Client: My target is a glyoxalase from Chryseobacterium, possibly just one domain of it: MTTKINLRESLNLPNSEATTPTEIFQNQTLRPILKLQNDLYISLFTNYAIRQNSDFNALPSSKKAVMIEQSLQKDNVLKNTFIGMTIGMFTVEEMEVYISDSKVFNKRIITMLIERLKSGFKK

My starting design is a nanobody, numbered sequentially along its chain: QVKLQESGGGLVQPGESLTLSCAVSVRVEDFILVGWYRQAPGKQREMVASISLSGNTAYLDSVKGRFTVSRDNTKNTVKLQMNSLKPEDTAIYYCNARYLSPGSIEHYWGQGTQVTVSS

Here is the predicted structure of the unmutated complex.
Amino acid sequence: MTTKINLRESLNLPNSEATTPTEIFQNQTLRPILKLQNDLYISLFTNYAIRQNSDFNALPSSKKAVMIEQSLQKDNVLKNTFIGMTIGMFTVEEMEVYISDSKVFNKRIITMLIERLKSGFKK
Amino acid sequence: QVKLQESGGGLVQPGESLTLSCAVSVRVEDFILVGWYRQAPGKQREMVASISLSGNTAYLDSVKGRFTVSRDNTKNTVKLQMNSLKPEDTAIYYCNARYLSPGSIEHYWGQGTQVTVSS
Repeated sequence: MTTKINLRESLNLPNSEATTPTEIFQNQTLRPILKLQNDLYISLFTNYAIRQNSDFNALPSSKKAVMIEQSLQKDNVLKNTFIGMTIGMFTVEEMEVYISDSKVFNKRIITMLIERLKSGFKK
Repeated sequence: QVKLQESGGGLVQPGESLTLSCAVSVRVEDFILVGWYRQAPGKQREMVASISLSGNTAYLDSVKGRFTVSRDNTKNTVKLQMNSLKPEDTAIYYCNARYLSPGSIEHYWGQGTQVTVSS
């Protein structure tokens, strides 16, 4: 439990009075995990993308972004792999929160990963 | 100071109903998950029912179909409707709310209310 938390960087993101508990979980749990595993997500997606289109690395950033978005929205195997990599880093307490609203949190995870991958493939 | 105060417990006969209420001293929607636990003498505390921010509910298998949890954000209350009560439902019932703090998930507990189901 404490070992997984110790791997993460604490992100001191500002919370406004309008910040919902879902946004708090996103900022305090999801973002640090996504940051910790950033290179893993990029590496796995790169291999996947090259298998789908051998010219992936040569694509303009705008076309890479379209492929990222379509792949993570349409390919259930890829999507569930990335979700699994992310929730696998949860403590038991965090997993209980996730299970209570997993559809909401899955959408958040995929949205955040799409943005993180787009950022990772910009020049 | 976050405070949870339960009410509505009591002594009832099998088959009767009770409604438990939990008054929350702050906005109930500030908690990622709220619900009810119970503890019978000599047993571990167990989750009975929970309700998430999106309204998803979860129930202990032995109470499914008999118990209903709800949240009223206007009154800052969490309720547990307990129908068709059985002797095995006898326990102290605790309101619980989970709050997200930096680096942790905190539990807030009420003092508990006794529910006794006797023939």

How does it sit?

Consultant: Every structure and binding effect here is a prediction, as none of these binders has been made or tested. The nanobody meets a mostly helical surface. In CDR1, I32 rests against target P21 and V97, and L33 against target S100. In CDR2, S52, S54 and N56 all hydrogen-bond to target D101, a loop residue, while L53 touches target P21. In CDR3, L100 covers target P21, I24 and F25, R98 forms a salt bridge with target E96, and I105 lies along target E93 and E94.

Client: In the model, does the CDR3 mutation P102R tighten or loosen the complex?

Consultant: It loosens the modelled complex. The proline only grazes target Q28, and the arginine variant has no reliable pose, so contacts don't explain the loss. Proline's rigidity may help this version of the loop hold its shape. The starting design remains the parent sequence, the best so far and the basis for further mutations.

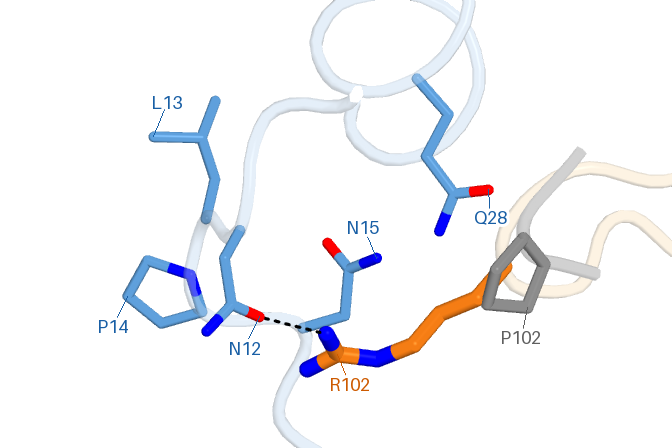
P102R is shown near target P14, N15 and Q28, with the old side chain gray, the new one orange and target residues blue. Dashes in these pictures mark polar contacts in a single prediction; a bond that most other predictions lack is treated as absent in the text.

Client: Do N56Y in CDR2 and P102Q in CDR3 reduce the predicted affinity?

Consultant: Yes, it seems to fall sharply, and both are dropped. N56 hydrogen-bonds to target D101 and the backbone of target S100, which a bulky tyrosine may be unable to do. But the proline goes too, and the variant cannot be placed with confidence, so neither mutation takes the blame alone.

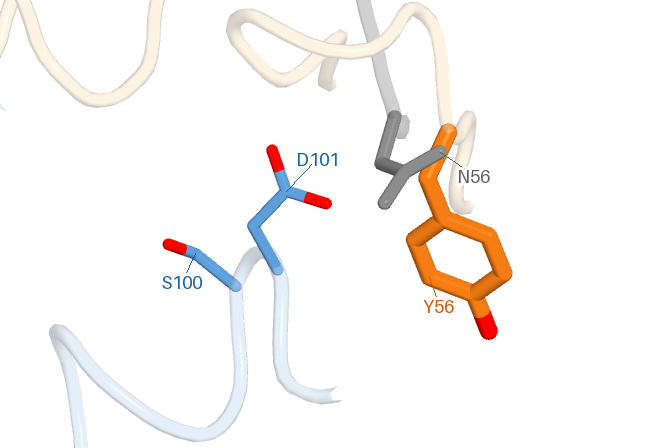
N56Y is shown beside target S100 and D101.

Client: Any binding penalty from E29R and L33V, both in CDR1?

Consultant: Yes, a predicted penalty, so the parent sequence stands. E29 only brushes target P21, while L33 rests on target S100. The shorter valine might fall out of reach, or the charge reversal might disturb the loop. With the new pose uncertain, I can't separate the two.

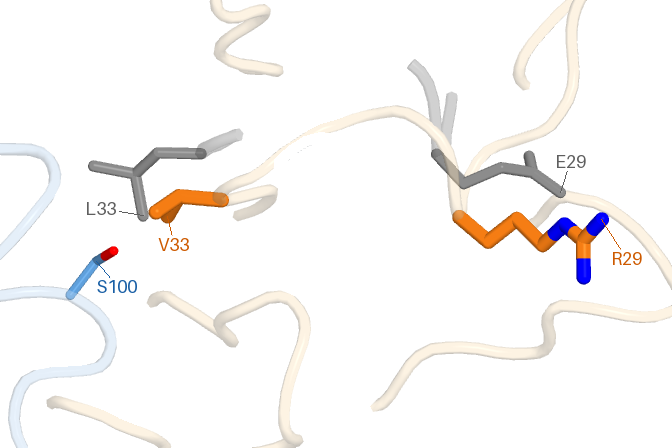
L33V and E29R are shown with target S100.

Client: Would you expect S54G in CDR2 with L100F in CDR3 to destabilise the complex?

Consultant: Yes, it is predicted to be much less stable, and the pair is set aside. Glycine removes the hydroxyl that S54 offers target D101, while phenylalanine puts a larger ring where leucine meets target P21, I24 and F25. No dependable pose emerges, and this trial cannot say which matters.

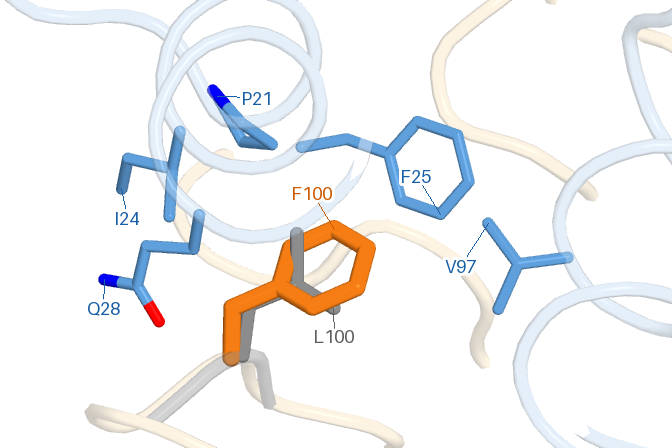
L100F is shown among target P21, I24, F25, Q28 and V97.

Client: Do the CDR2 mutations S52D and N56I tighten or loosen the modelled complex?

Consultant: They loosen it greatly in the model, and neither is kept. Both original residues hydrogen-bond to target D101. Aspartate would bring a negative charge up to that carboxylate, and isoleucine has no side-chain donor. Either could hurt, though the variant gives no trustworthy pose to check.

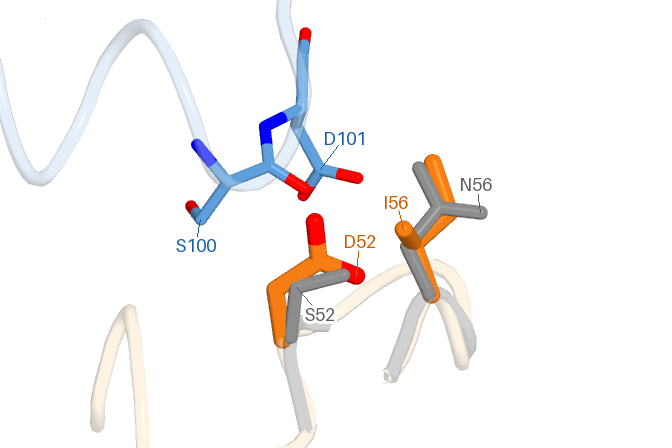
S52D and N56I are shown by target S100 and D101, with the variant laid onto the earlier design's pose.

Client: Does H107Y, in CDR3, reduce the predicted affinity?

Consultant: Yes, it seems to decrease, so histidine stays. H107 hydrogen-bonds to target E93. Tyrosine can donate a hydrogen bond too, but its longer reach may put the donor in the wrong place. That is an inference, since its pose is unresolved.

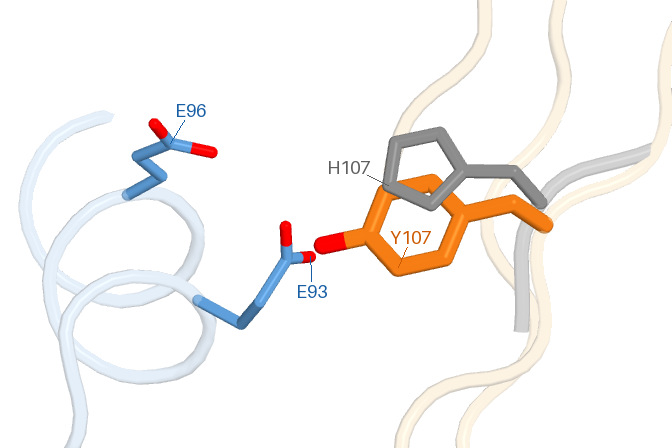
H107Y is shown near target E93 and E96, with the variant laid onto the earlier design's pose.

Client: Any binding penalty from I32F in CDR1 together with L100F in CDR3?

Consultant: None; the prediction is a bonus, and this becomes the parent sequence. Binder residue 32 moves from target P21 and V97 to E96, V97 and S100. Binder residue 100 keeps target I24 and F25, and trades P21 for E94 and V97. Both rings now meet V97, and their broad faces plausibly cover this partly hydrophobic patch better.

Nearby, binder P102 settles against target Q28, and I105 shifts from target E94 to E96. Binder L33 leaves target S100, and the backbone of binder S101 loses a hydrogen bond to target Q28. Neither phenylalanine earns the credit alone, but L100F is evidently acceptable in this company, which casts suspicion on S54G in the earlier pairing.

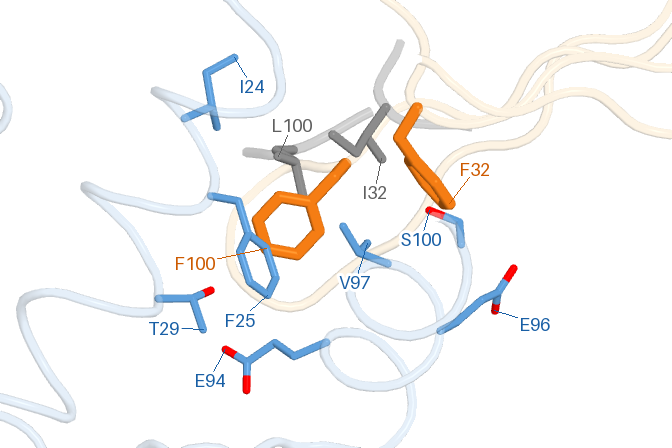
L100F and I32F are shown with target I24, F25, T29, E94, E96, V97 and S100.

Client: Would you expect D30L, in CDR1, to destabilise the complex?

Consultant: No, predicted stability stays about the same, and the parent sequence is unchanged. Aspartate and leucine both just skim target P21, so the extra hydrophobic surface probably has little to bury itself against.

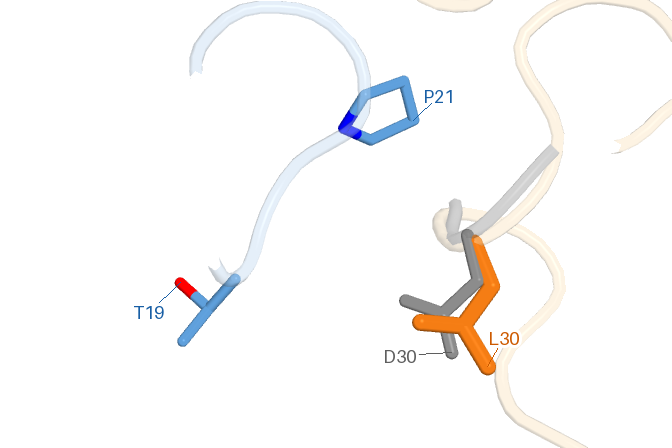
D30L is shown near target T19 and P21.

Client: In the model, does S52Y in CDR2 tighten or loosen the complex?

Consultant: It loosens the modelled complex severely, so serine stays. S52 nestles against target S100 and hydrogen-bonds to both its backbone and target D101. Tyrosine also has a hydroxyl, but at the end of a large ring that probably cannot fit there. The variant finds no convincing pose.

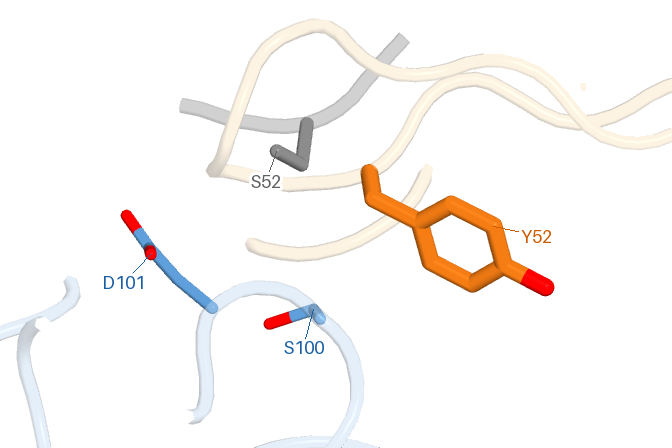
S52Y is shown beside target S100 and D101.

Client: Do S52H in CDR2 and I105R in CDR3 reduce the predicted affinity?

Consultant: Yes, it seems to drop steeply, and both are discarded. Histidine may crowd the serine's site at target S100 and D101, as suspected for tyrosine. I105 lies against target E93 and E96, where arginine looks attractive by charge but could disrupt the packing. The pose is uncertain, and arginine's own effect remains unknown.

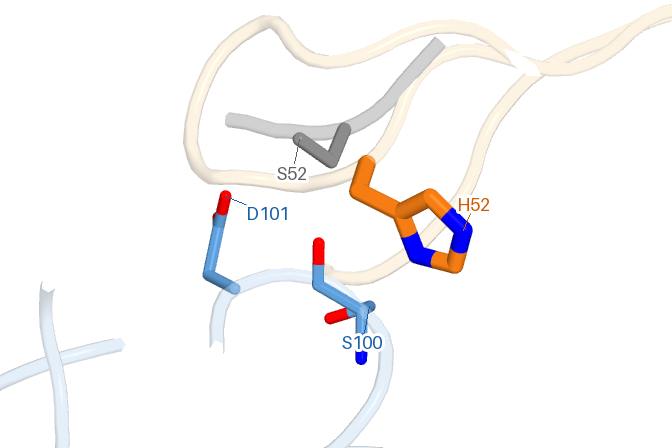
S52H is shown by target S100 and D101, with the variant laid onto the earlier design's pose.

Client: Any binding penalty from D30M and F32K, both in CDR1?

Consultant: Yes, a large predicted penalty, so neither carries forward. D30 hardly meets target P21 and tolerates leucine, whereas F32 covers target E96, V97 and S100. I suspect the lysine, which replaces a ring with a charge beside hydrophobic V97, but it isn't tried alone and there is no firm pose.

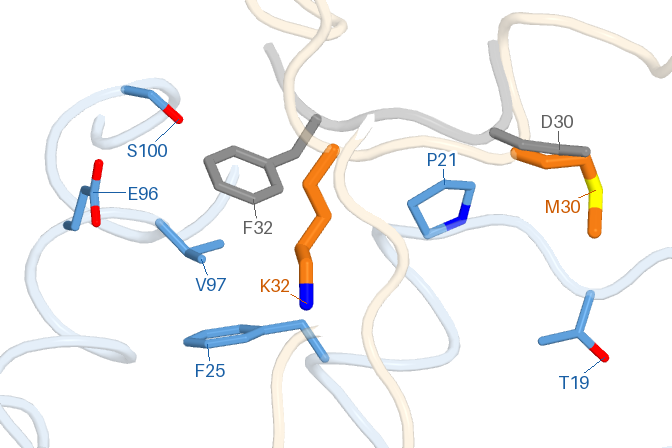
F32K and D30M are shown with target T19, P21, F25, E96, V97 and S100.

Client: Would you expect D30F in CDR1 with S52P in CDR2 to destabilise the complex?

Consultant: Yes, the modelled complex is likely destabilised, and the parent sequence holds. F30 grazes target P21 just as aspartate does. P52 touches target D101, but serine's hydrogen bonds to D101 and the S100 backbone are gone, and binder F32 loses target E96. Those missing bonds are the likelier cause, though the trial doesn't isolate them.

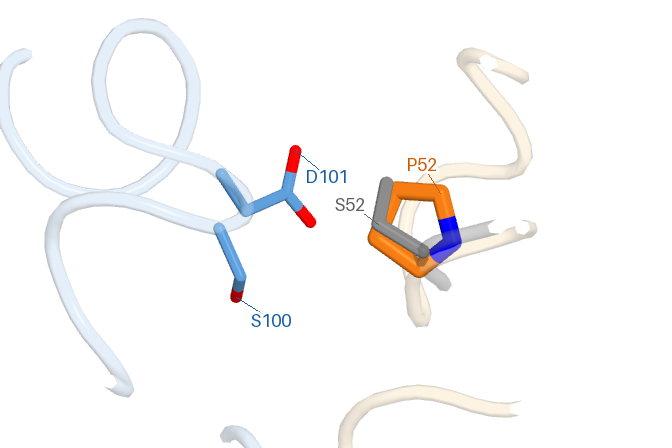
S52P is shown beside target S100 and D101.

Client: Does D30N, in CDR1, tighten or loosen the modelled complex?

Consultant: Neither; predicted binding is essentially unchanged, so aspartate stays. Asparagine keeps the faint touch on target P21 and adds an equally faint one on target E17. The charge at this peripheral position seems to matter little.

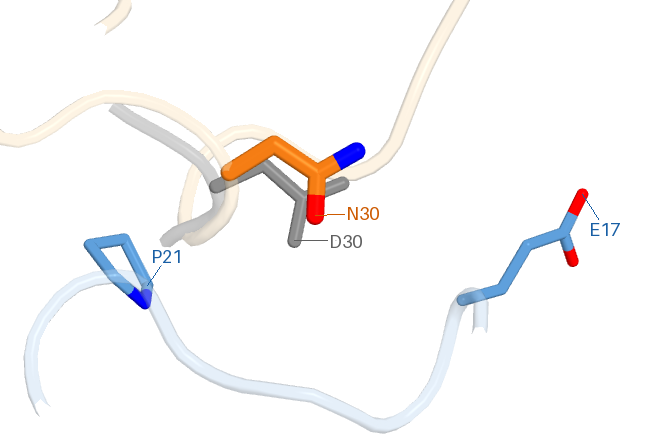
D30N is shown near target E17 and P21.

Client: Does the CDR3 mutation P102R reduce the predicted affinity of the current parent sequence?

Consultant: No, it seems to increase, and this becomes the new parent sequence. Where proline rests against target Q28, R102 hydrogen-bonds to it through the binder's backbone. The gain may therefore owe more to replacing proline, which has a constrained backbone and no amide hydrogen, than to adding charge.

The same mutation is unfavorable in the starting design, where binder S101 already bonds to Q28. With the two phenylalanines that bond is absent, and the loop may sit so that residue 102 can take over.

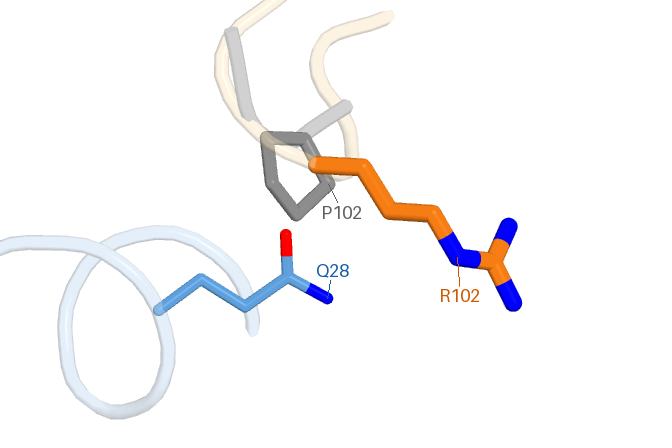
P102R is shown beside target Q28.

Client: Any binding penalty from V28L in CDR1 and E106T in CDR3?

Consultant: None predicted, and no bonus either, so they aren't adopted. Neither position makes lasting contact with the target before or after, which probably explains the indifference.

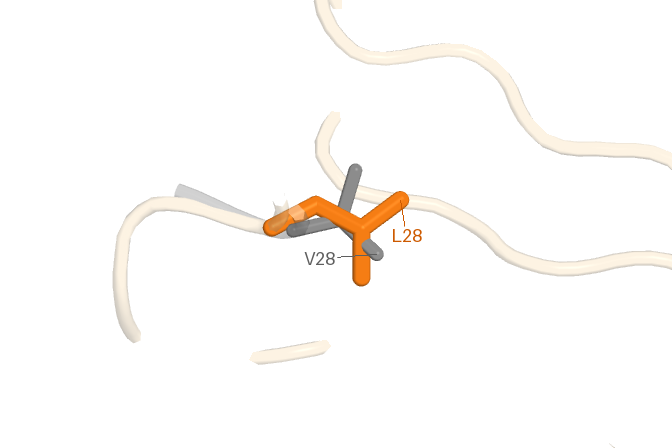
V28L is shown, with no target residue close enough to be drawn.

Client: Which design comes out best overall?

Consultant: The one carrying I32F, L100F and P102R. Its predicted binding is far better than the starting design's, with moderate confidence in the interface: QVKLQESGGGLVQPGESLTLSCAVSVRVEDFFLVGWYRQAPGKQREMVASISLSGNTAYLDSVKGRFTVSRDNTKNTVKLQMNSLKPEDTAIYYCNARYFSRGSIEHYWGQGTQVTVSS

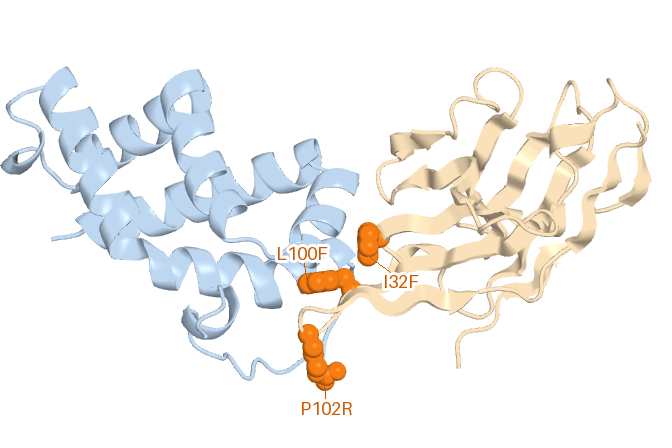
The whole final complex is shown with the target pale blue, the binder pale orange and side chains that differ from the start as orange spheres.

Client: So what does this target want from a binder?

Consultant: The predictions favor small polar side chains around target S100 and D101, supplied by binder S52, S54 and N56. Every variant altering one of these fares worse, although only S52Y does so as a lone mutation. Avoid bulk at 52, and be wary of removing these donors or putting an acid beside them.

On the helices, the predictions favor aromatic rings at binder 32 and 100 as a pair, both on target V97, with F100 also reaching F25 and E94. Lysine at 32 looks risky. The best model also keeps hydrophobic L53 on target P21, I105 across target E93, E96 and V97, and positively charged R98 paired with target E96. Histidine is preferred to tyrosine at 107, at least in the starting design.

Target Q28 takes a hydrogen bond from the CDR3 backbone, and arginine at 102 is favored only with the phenylalanines in place. The mutations tried at binder 28, 30 and 106 offer no predicted gain.